Designing a minibinder for the bacterial beta sliding clamp

The binder covers a patch of the bacterial beta sliding clamp made largely of loops, where leucine, proline and methionine side chains mix with polar groups and two arginines.

The target sequence is: MKITILKENLSKGLNIIGRIVSTRGSLEVLSNILIKTEKGRVCLSATNLEVGINYMVGAKVESDGAITVPARLFSELINSLPGEKVTLELEGDTLRIKSDNYQSNIKGISADEFPLIPEIKTNKVCAIKSVVLKDAINLVVFAAATDDTRPVLAGVYIKIDGQKLTLATTDSYRLAEKIVDLGASAKTKKTELIIPAKTLLELGRILGELAEEETVNIYLSENQILFEANGLDFISRLIEGQFPNYKQIIPESSDTKSKVAKEEFLSAVKIASLFARENANSIKVSVKSKGEIIIDSQGSQIGDNKAKIRANVTGKDGEASFNGKYIIDALNAIREPEISLEISGKLNPGVINSTKDKGYIYIIMPLRN

The starting binder, a helical miniprotein, is: MKLHEYFEEHPDRFDDFMEFYGISEEELLQALKDFEDGDYENLNEDDLLLITQVAADLLLDYGYNFKEFRKRIRKLQ

The predicted pose of the binder on its target:
């Protein structure tokens, strides 16, 4: 193998695939990345056996070959080089790296020891813009369960039906749902599946490295899903099981609706939460029909906090207590400057929406006073 | 599955409920049984809130008619 490649393009590819590199000691090659020539280009690959990534990079290929090299060492070397171009030359299992006046040798592991990343490009189920998918992931991924005792809830529910793509997560204390309208011309195949939330979080970060208008094509096999975009293949195993009928938890109506500036509500909740850490992060939220919201930490041994902010309120006065961290999570995810907060007494879930994003709903179960 | 049976399958969830909601195992189980038997006289708003959270957990882990549960709760408000 002998190739010449732009350092900037190589660095980007290494940053993308390096996100899933294993640091486990049981299989040494999993801490390596695969570098392989393919049809006059270079494919960079990494896997942790749950997730596989292929990323194609343009290069001048003088001769074909393949090798695996330590991901961290190689990435740090390439990022440190000052030159614009890097020449990679393979001799046996040693990769020689040249750029300007710098030369390095890295001992690799044979490409034959690198696990196969499956090809599953036969059943396309959806296409979506990169920025739209990234934003949908960010709106829901944080609400998935984080423990191992409820494996279906540690995933993101995905439903594709007609012109709609639905993502949903819950940990039983809060729930997030984003419905994406794919447009009247969308060609989809009806499907339901569950992807590990940790995996989809990494995909969301990788999509941030792509141009916003890039199309992501989604392919499905019996037990795996592929997200494909301009030289990127991101392959994940699916979670087995059936996602619960979470729509039953979503309130059909509310007694109190308020529209409020997101940053004002976020600041008030963040400040009140400083005084609620020893009290299960409990924040009392009181919506007054006269057009204000009162956020109260409800007092502790260390002190208390109270804030009043203006809001456009419809309906009657309402109040309930919530975990302030769960409010902050949603408000950090919502990009729009105005949100809707709905309350139906102390026993019913609180609802947070964006006033501009009709496809998003976030539900928080109330706390005891 | 009945609401009070949920914790027989998930005893680890009792510790979470007791830590987050500040209730004893005996109090929670009694409230769940009272609600299931229709004995609403001894249930306050805090009890109904906890029962609602258990109903949500039961829905999400095993399936439950949460819409019918919500109708029963709403009649008590």
């Amino acid at each position: 193998m002998k190739i010449t490649i732009l350092k900037e393009n190589l660095s980007k590819g290494l940053n993308i695939i390096g996100r899933i590199v294993s640091t486990r000691g049981s299989l040494e090659v999993l801490s390596n990345i695969l570098i392989k020539t393919e049809k006059g280009r270079v494919c960079l690959s990494a896997t942790n056996l749950e997730v596989g990534i292929n990323y194609m990079v343009g290069a001048k290929v003088e001769s074909d070959g393949a090798i695996t090299v330590p991901a961290r060492l190689f990435s740090e070397l390439i990022n440190s080089l000052p030159g614009e171009k890097v020449t990679l030359e393979l001799e046996g299992d040693t990769l020689r790296i040249k750029s300007d006046n710098y030369q390095s040798n890295i001992k690799g592991i044979s490409a034959d020891e690198f696990p196969l990343i499956p090809e599953i490009k036969t059943n396309k189920v959806c296409a979506i813009k990169s920025v739209v998918l990234k934003d949908a992931i960010n709106l829901v991924v944080f609400a998935a369960a984080t423990d191992d005792t409820r494996p279906v809830l540690a995933g993101v529910y995905i439903k594709i039906d007609g012109q709609k793509l639905t993502l949903a997560t819950t940990d039983s204390y809060r729930l997030a749902e984003k419905i994406v309208d794919l447009g009247a011309s969308a060609k989809t195949k009806k499907t339901e599946l569950i992807i590990p939330a940790k995996t989809l979080l990494e995909l969301g970060r990788i999509l941030g490295e792509l141009a916003e208008e890039e199309t992501v094509n989604i392919y499905l096999s019996e037990n795996q899903i592929l997200f494909e975009a301009n030289g990127l293949d991101f392959i994940s195993r699916l979670i087995e099981g059936q996602f619960p009928n979470y729509k039953q938890i979503i309130p059909e109506s509310s007694d109190t609706k308020s529209k409020v500036a997101k940053e004002e509500f976020l600041s008030a909740v963040k400040i009140a939460s400083l005084f609620a850490r020893e009290n299960a992060n409990s924040i009392k939220v009181s919506v007054k029909s006269k057009g204000e919201i009162i956020i109260d930490s409800q007092g502790s041994q260390i002190g208390d906090n109270k804030a009043k902010i203006r809001a456009n309120v419809t309906g009657k006065d309402g109040e309930a207590s919530f975990n302030g961290k769960y409010i902050i999570d949603a408000l950090n995810a919502i990009r729009e400057p105005e949100i809707s907060l709905e309350i139906s007494g102390k026993l019913n879930p609180g609802v947070i929406n964006s006033t501009k994003d009709k496809g998003y709903i976030y539900i928080i179960m109330p706390l005891r006073n | 599955m009945k609401l009070h049976e949920y914790f027989e399958e998930h005893p680890d969830r009792f510790d979470d409920f007791m830590e987050f909601y500040g209730i004893s195992e005996e109090e929670l189980l009694q409230a769940l049984k009272d609600f299931e038997d229709g004995d609403y006289e001894n249930l306050n708003e805090d009890d109904l809130l906890l029962i609602t959270q258990v109903a949500a957990d039961l829905l999400l882990d095993y399936g439950y008619n949460f819409k019918e549960f919500r109708k029963r709760i709403r009649k008590l408000q």

Every structure and binding effect described here is computed, not measured. Each candidate is compared with the reference, the best design so far. The binder has 77 residues, so all higher numbers belong to the target.

In the first candidate, introducing R70Q into helix 5 is predicted to keep affinity about the same. Arg70 hydrogen-bonds to the target's Asn348, which glutamine only grazes. New hydrogen bonds from Lys67 to the target backbone may compensate. The starting design remains the reference.

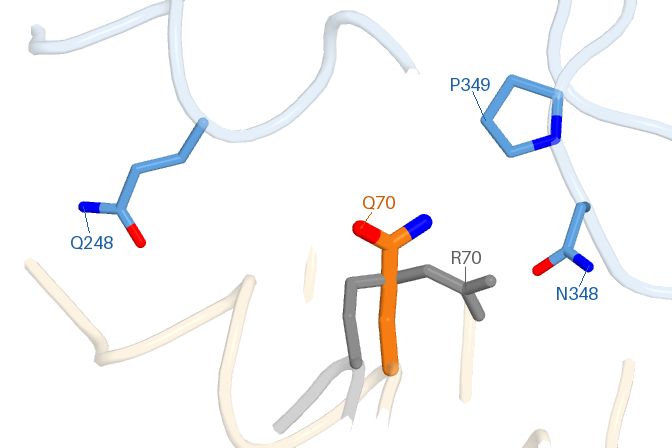
R70Q near Gln248, Asn348 and Pro349, with the old side chain gray, the new one orange and target residues blue. Each close-up shows one of several predicted models, with close polar atoms joined by dashes; a bond that most other predictions lack is treated as absent in the text.

Next come Y21R, D57L and L60K, and the predicted call is much weaker binding. In the reference, Tyr21 rests on the target's Tyr173 and Leu367, Asp57 forms a salt bridge with Arg150, and Leu60 fits against Thr170, Ser172, Pro244 and Ile249. The candidate cannot be placed reliably. Adding charge at two packing sites while removing a salt bridge is a plausible cause, and we discard it.

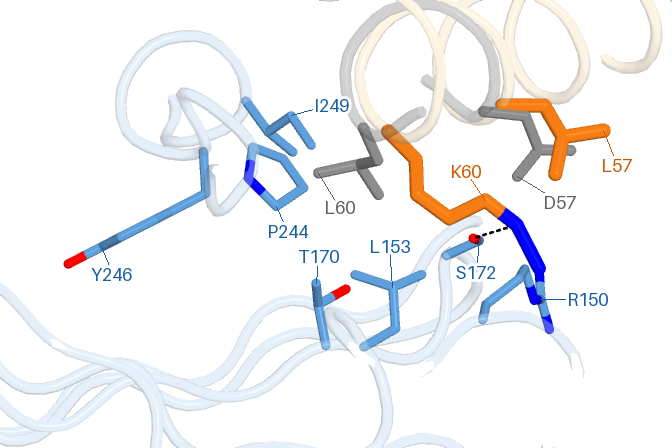
L60K and D57L among target residues including Arg150, Ser172 and Pro244.

The F20A, D46F and F66H mutations severely compromise predicted affinity and are dropped. Position 20 has little contact before or after, and Phe46 gains packing on the target's Arg368. In helix 5, histidine holds Gln248 but loses Phe66's contact with Ile249, while Lys67 lets go of Gln248. A loosened helix 5 may contribute, though no single mutation can be blamed.

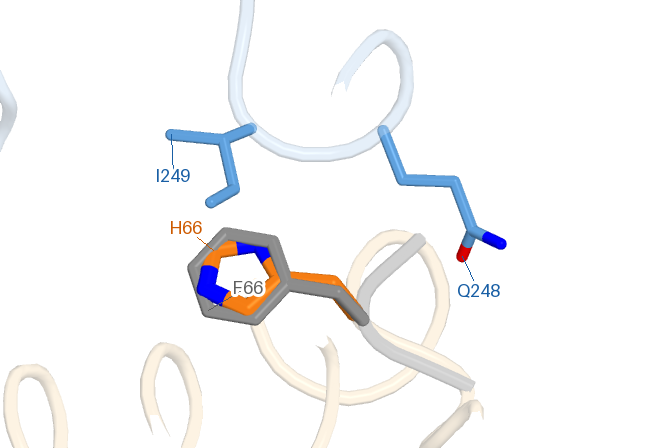
F66H beside the target's Gln248 and Ile249.

In mutant A56V, modelled binding is enhanced. Ala56, in helix 4, scarcely reaches the target's Ile249 and Met365, whereas valine presses against Ser172 and Met365. Its two extra methyl groups probably fill spare room, outweighing Gln53's lost contact with Met365. This candidate becomes the reference.

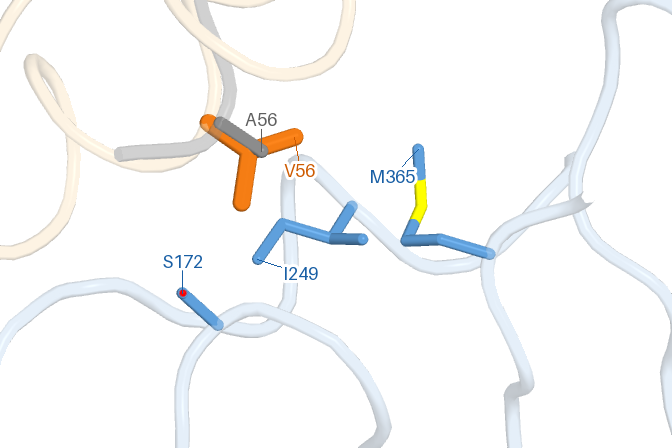
A56V with the target's Ser172, Ile249 and Met365.

Introducing K67R leaves expected affinity about level, so the reference stands. Both residues lie against the target's Gln248 and hydrogen-bond to it through their backbone, an interaction that needs no particular side chain.

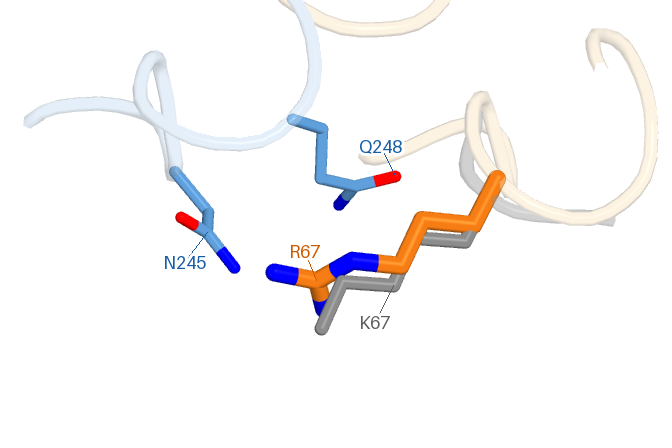
K67R near the target's Asn245 and Gln248.

For D16E, F20Y and L59N, the prediction is little change in binding. Asp16 sits near the like charge of the target's Asp147, while glutamate just brushes Tyr173. Phe20, which in this reference contacts Tyr173, Tyr326 and Leu367, trades Tyr326 for a hydrogen bond to Asn323 on becoming tyrosine. Asn59 replaces leucine's packing on Gln248 and Ile249 with a hydrogen bond to Gln248. The exchanges seem to balance, and none is kept.

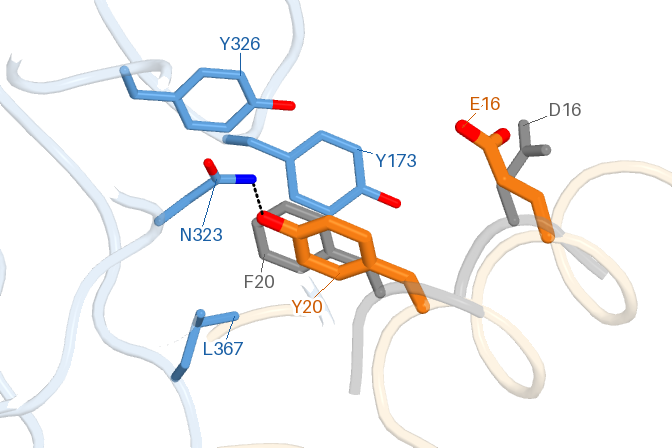
F20Y and D16E with the target's Tyr173, Asn323, Tyr326 and Leu367.

The E36D mutation spares predicted affinity and is not adopted. Neither acid makes lasting contact with the target from this position in helix 3, which probably explains the indifference.

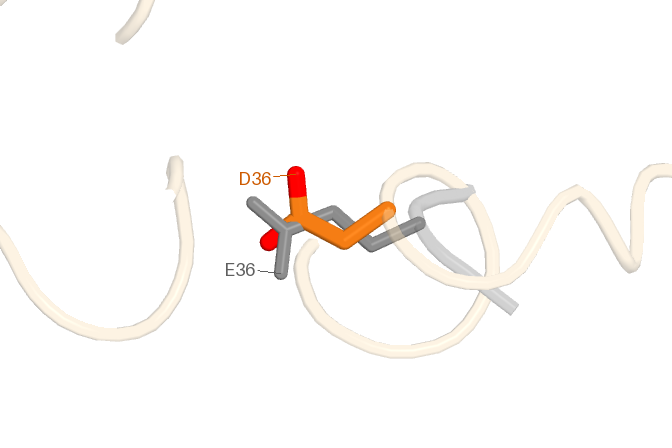
E36D, with no target residue close enough to draw.

In the mutant combining F20E, L60E and R74V, computed binding is greatly diminished. Glu20 gives up the ring's packing, and Glu60 loses the target's Thr170, Ser172 and Ile249. It reaches Arg150, but the binder's Asp61 loses its salt bridge there. Position 74 stays off the interface. Acids at two packing sites are the likely cost, and the reference is unchanged.

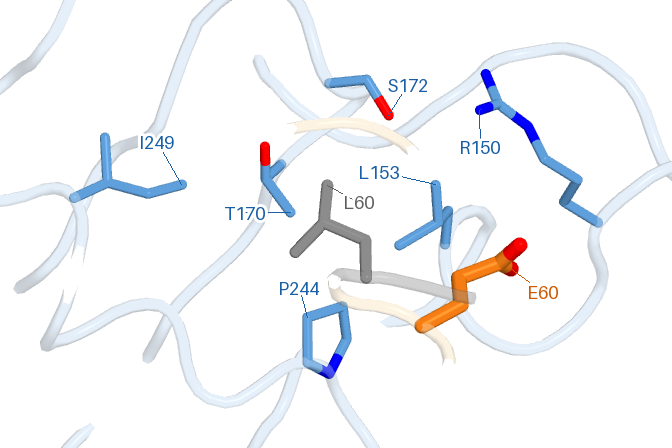
L60E among the target's Arg150, Leu153, Thr170, Ser172, Pro244 and Ile249.

Introducing F20D, E45V and F66K sharply lowers predicted affinity, and the set is rejected. Glu45 only skims the target's Lys346 and Leu347, but both phenylalanines pack against the clamp. Replacing those rings with charges may be the trouble, although there is no dependable pose in which to check.

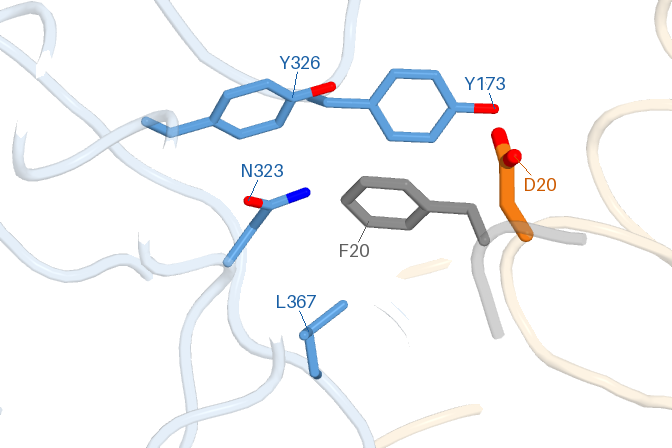
F20D laid onto the reference pose, near the target's Tyr173, Asn323, Tyr326 and Leu367.

Now consider D46L, L50I and T52A in helix 4, where the predicted call is essentially no effect. Leu46 leans on the target's Arg368 as aspartate does, Ile50 loses leucine's contact with it, and position 52 hardly meets Met365 either way. These positions appear tolerant, and we keep the reference.

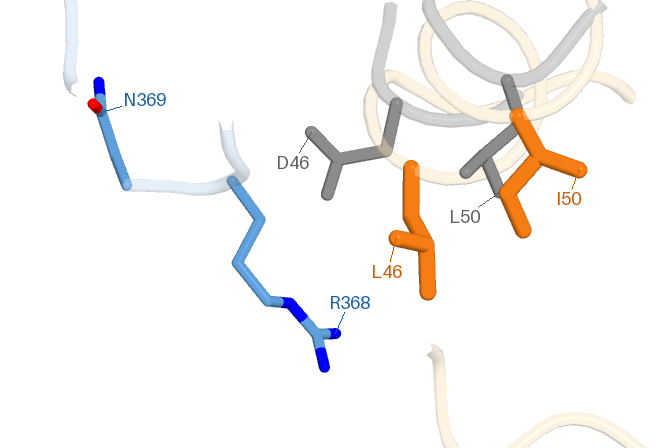
D46L and L50I beside the target's Arg368 and Asn369.

The L60M mutation leaves modelled affinity much as it is. Methionine retains the target's Thr170, Ser172, Pro244 and Ile249 and exchanges Leu153 for Tyr246. The site seems to accept another hydrophobic chain of similar size, but leucine stays.

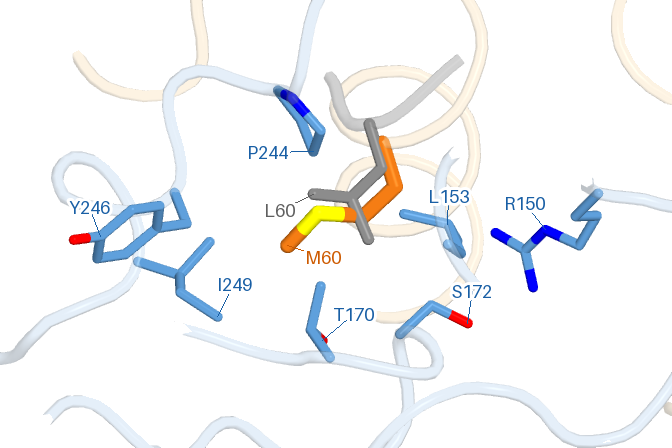
L60M among target residues including Leu153, Pro244, Tyr246 and Ile249.

In the mutant carrying R13S, F20W and R70M, predicted binding is enhanced. Ser13 gives up hydrogen bonds to the target's Ser172 and Tyr173 but removes a positive charge near Arg150. Trp20 leaves phenylalanine's partners to pack on Asn279, Ala280 and Arg368, and its backbone hydrogen-bonds to Arg368, while the binder's Phe17 takes up Tyr173. Met70 rests on Asn348, replacing arginine's hydrogen bonds to the backbone of residues 248 to 250. Less repulsion and a larger ring may both help, but their shares cannot be separated. All three join Val56 in the new reference.

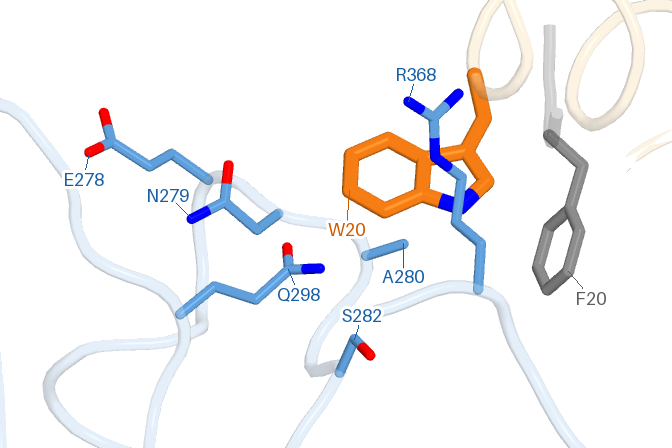
F20W, with the old binder laid onto the new pose, near target residues including Asn279, Ala280 and Arg368.

Introducing E45D, L60R and Q77Y is predicted to lower affinity drastically. In the reference, Glu45 touches the target's Lys346, Leu60 sits against Leu153 and Pro244, and Gln77 hydrogen-bonds to Ser344 and Asn348. No trustworthy pose emerges for the candidate, which is set aside. Charge at position 60 is again a suspect.

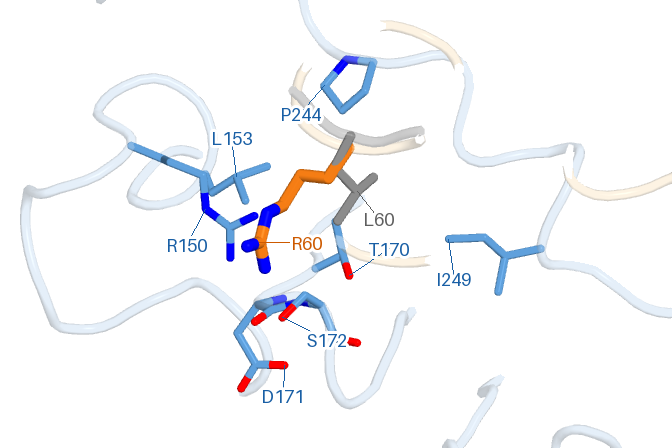
L60R laid onto the reference pose, among target residues including Arg150, Leu153 and Pro244.

Turning to D46E, L49G and Q77E, the prediction is greatly reduced binding. Glu46 loses the salt bridge that Asp46 now makes with the target's Arg368, and glycine removes Leu49's packing on Leu347, Pro366 and Arg368. Glu77 shifts its hydrogen bonds to the backbone of Lys346 and Leu347. Trp20 also releases Arg368, suggesting a shared loss of grip around that residue. None is retained.

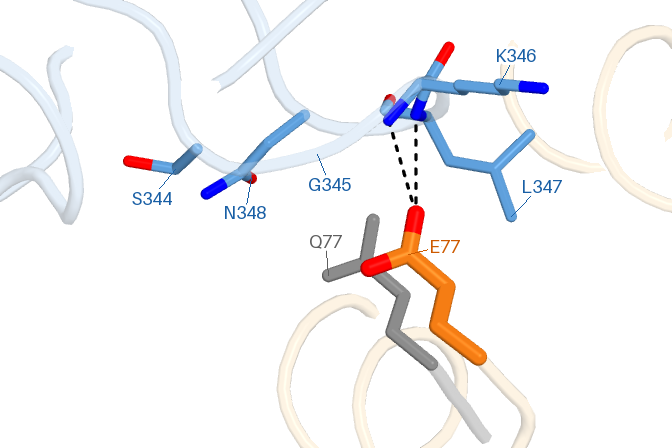
Q77E along the target's Ser344 to Asn348.

The D57N mutation compromises predicted affinity and is not kept. Asp57 forms a salt bridge with the target's Arg150 and a hydrogen bond to Ser172. Asparagine makes neither despite its similar size, which points to the value of the negative charge.

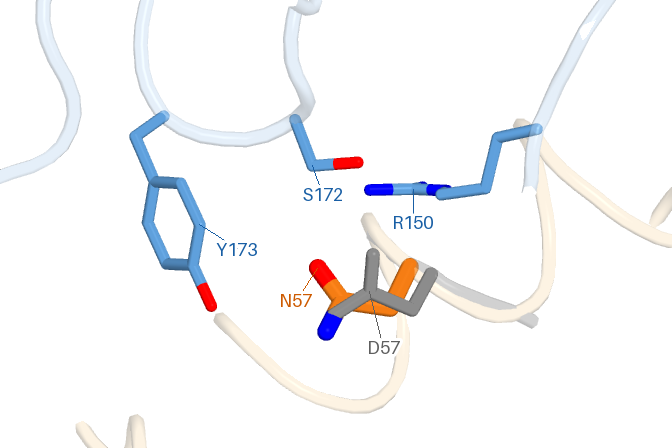
D57N with the target's Arg150, Ser172 and Tyr173.

In mutant D57I, expected binding is severely diminished, so aspartate stays. Isoleucine loses the same two interactions and only brushes the target's Ser172 and Tyr173, while Trp20 comes away from Asn279 and Arg368. A branched, nonpolar chain probably suits this polar site even less than an amide does.

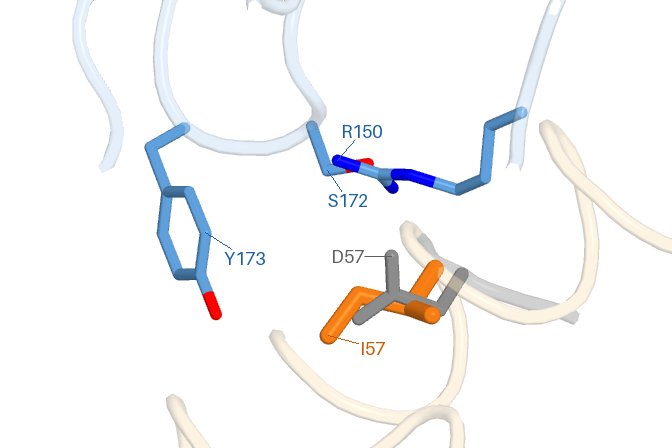
D57I with the target's Arg150, Ser172 and Tyr173.

The best design overall carries R13S, F20W, A56V and R70M. It is predicted to bind far better than the start, with a confidently modelled interface.

Its sequence is: MKLHEYFEEHPDSFDDFMEWYGISEEELLQALKDFEDGDYENLNEDDLLLITQVAVDLLLDYGYNFKEFMKRIRKLQ

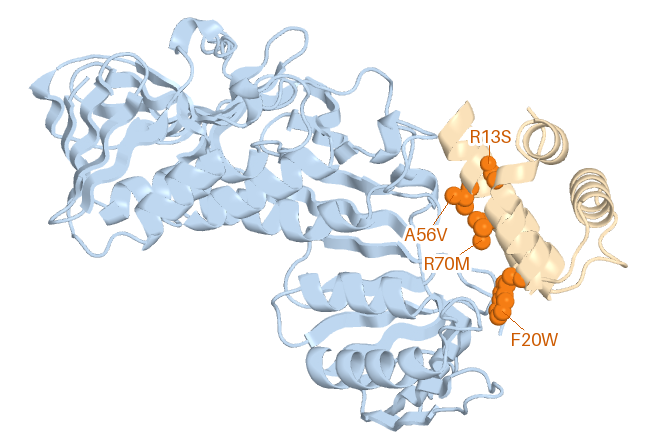
The final complex, with the target pale blue, the binder pale orange and the mutated side chains as orange spheres.

The predictions favor an interface built on the binder's helix 4. The clearest lessons come from single mutations: aspartate at 57 facing the target's Arg150 and Ser172, valine rather than alanine at 56 against Met365, and leucine or methionine at 60 against Thr170 and Pro244.

Combined mutations suggest, less firmly, an aromatic ring at 20, phenylalanine at 66 against Gln248 and Ile249, leucine at 49 against Leu347 and Pro366, and perhaps no positive charge at 13. Positions 36 and 67 tolerate conservative changes, and 70 need not be arginine. The predictions argue against neutralizing Asp57, stripping the side chain from Leu49, or placing a charge at 20, 60 or 66.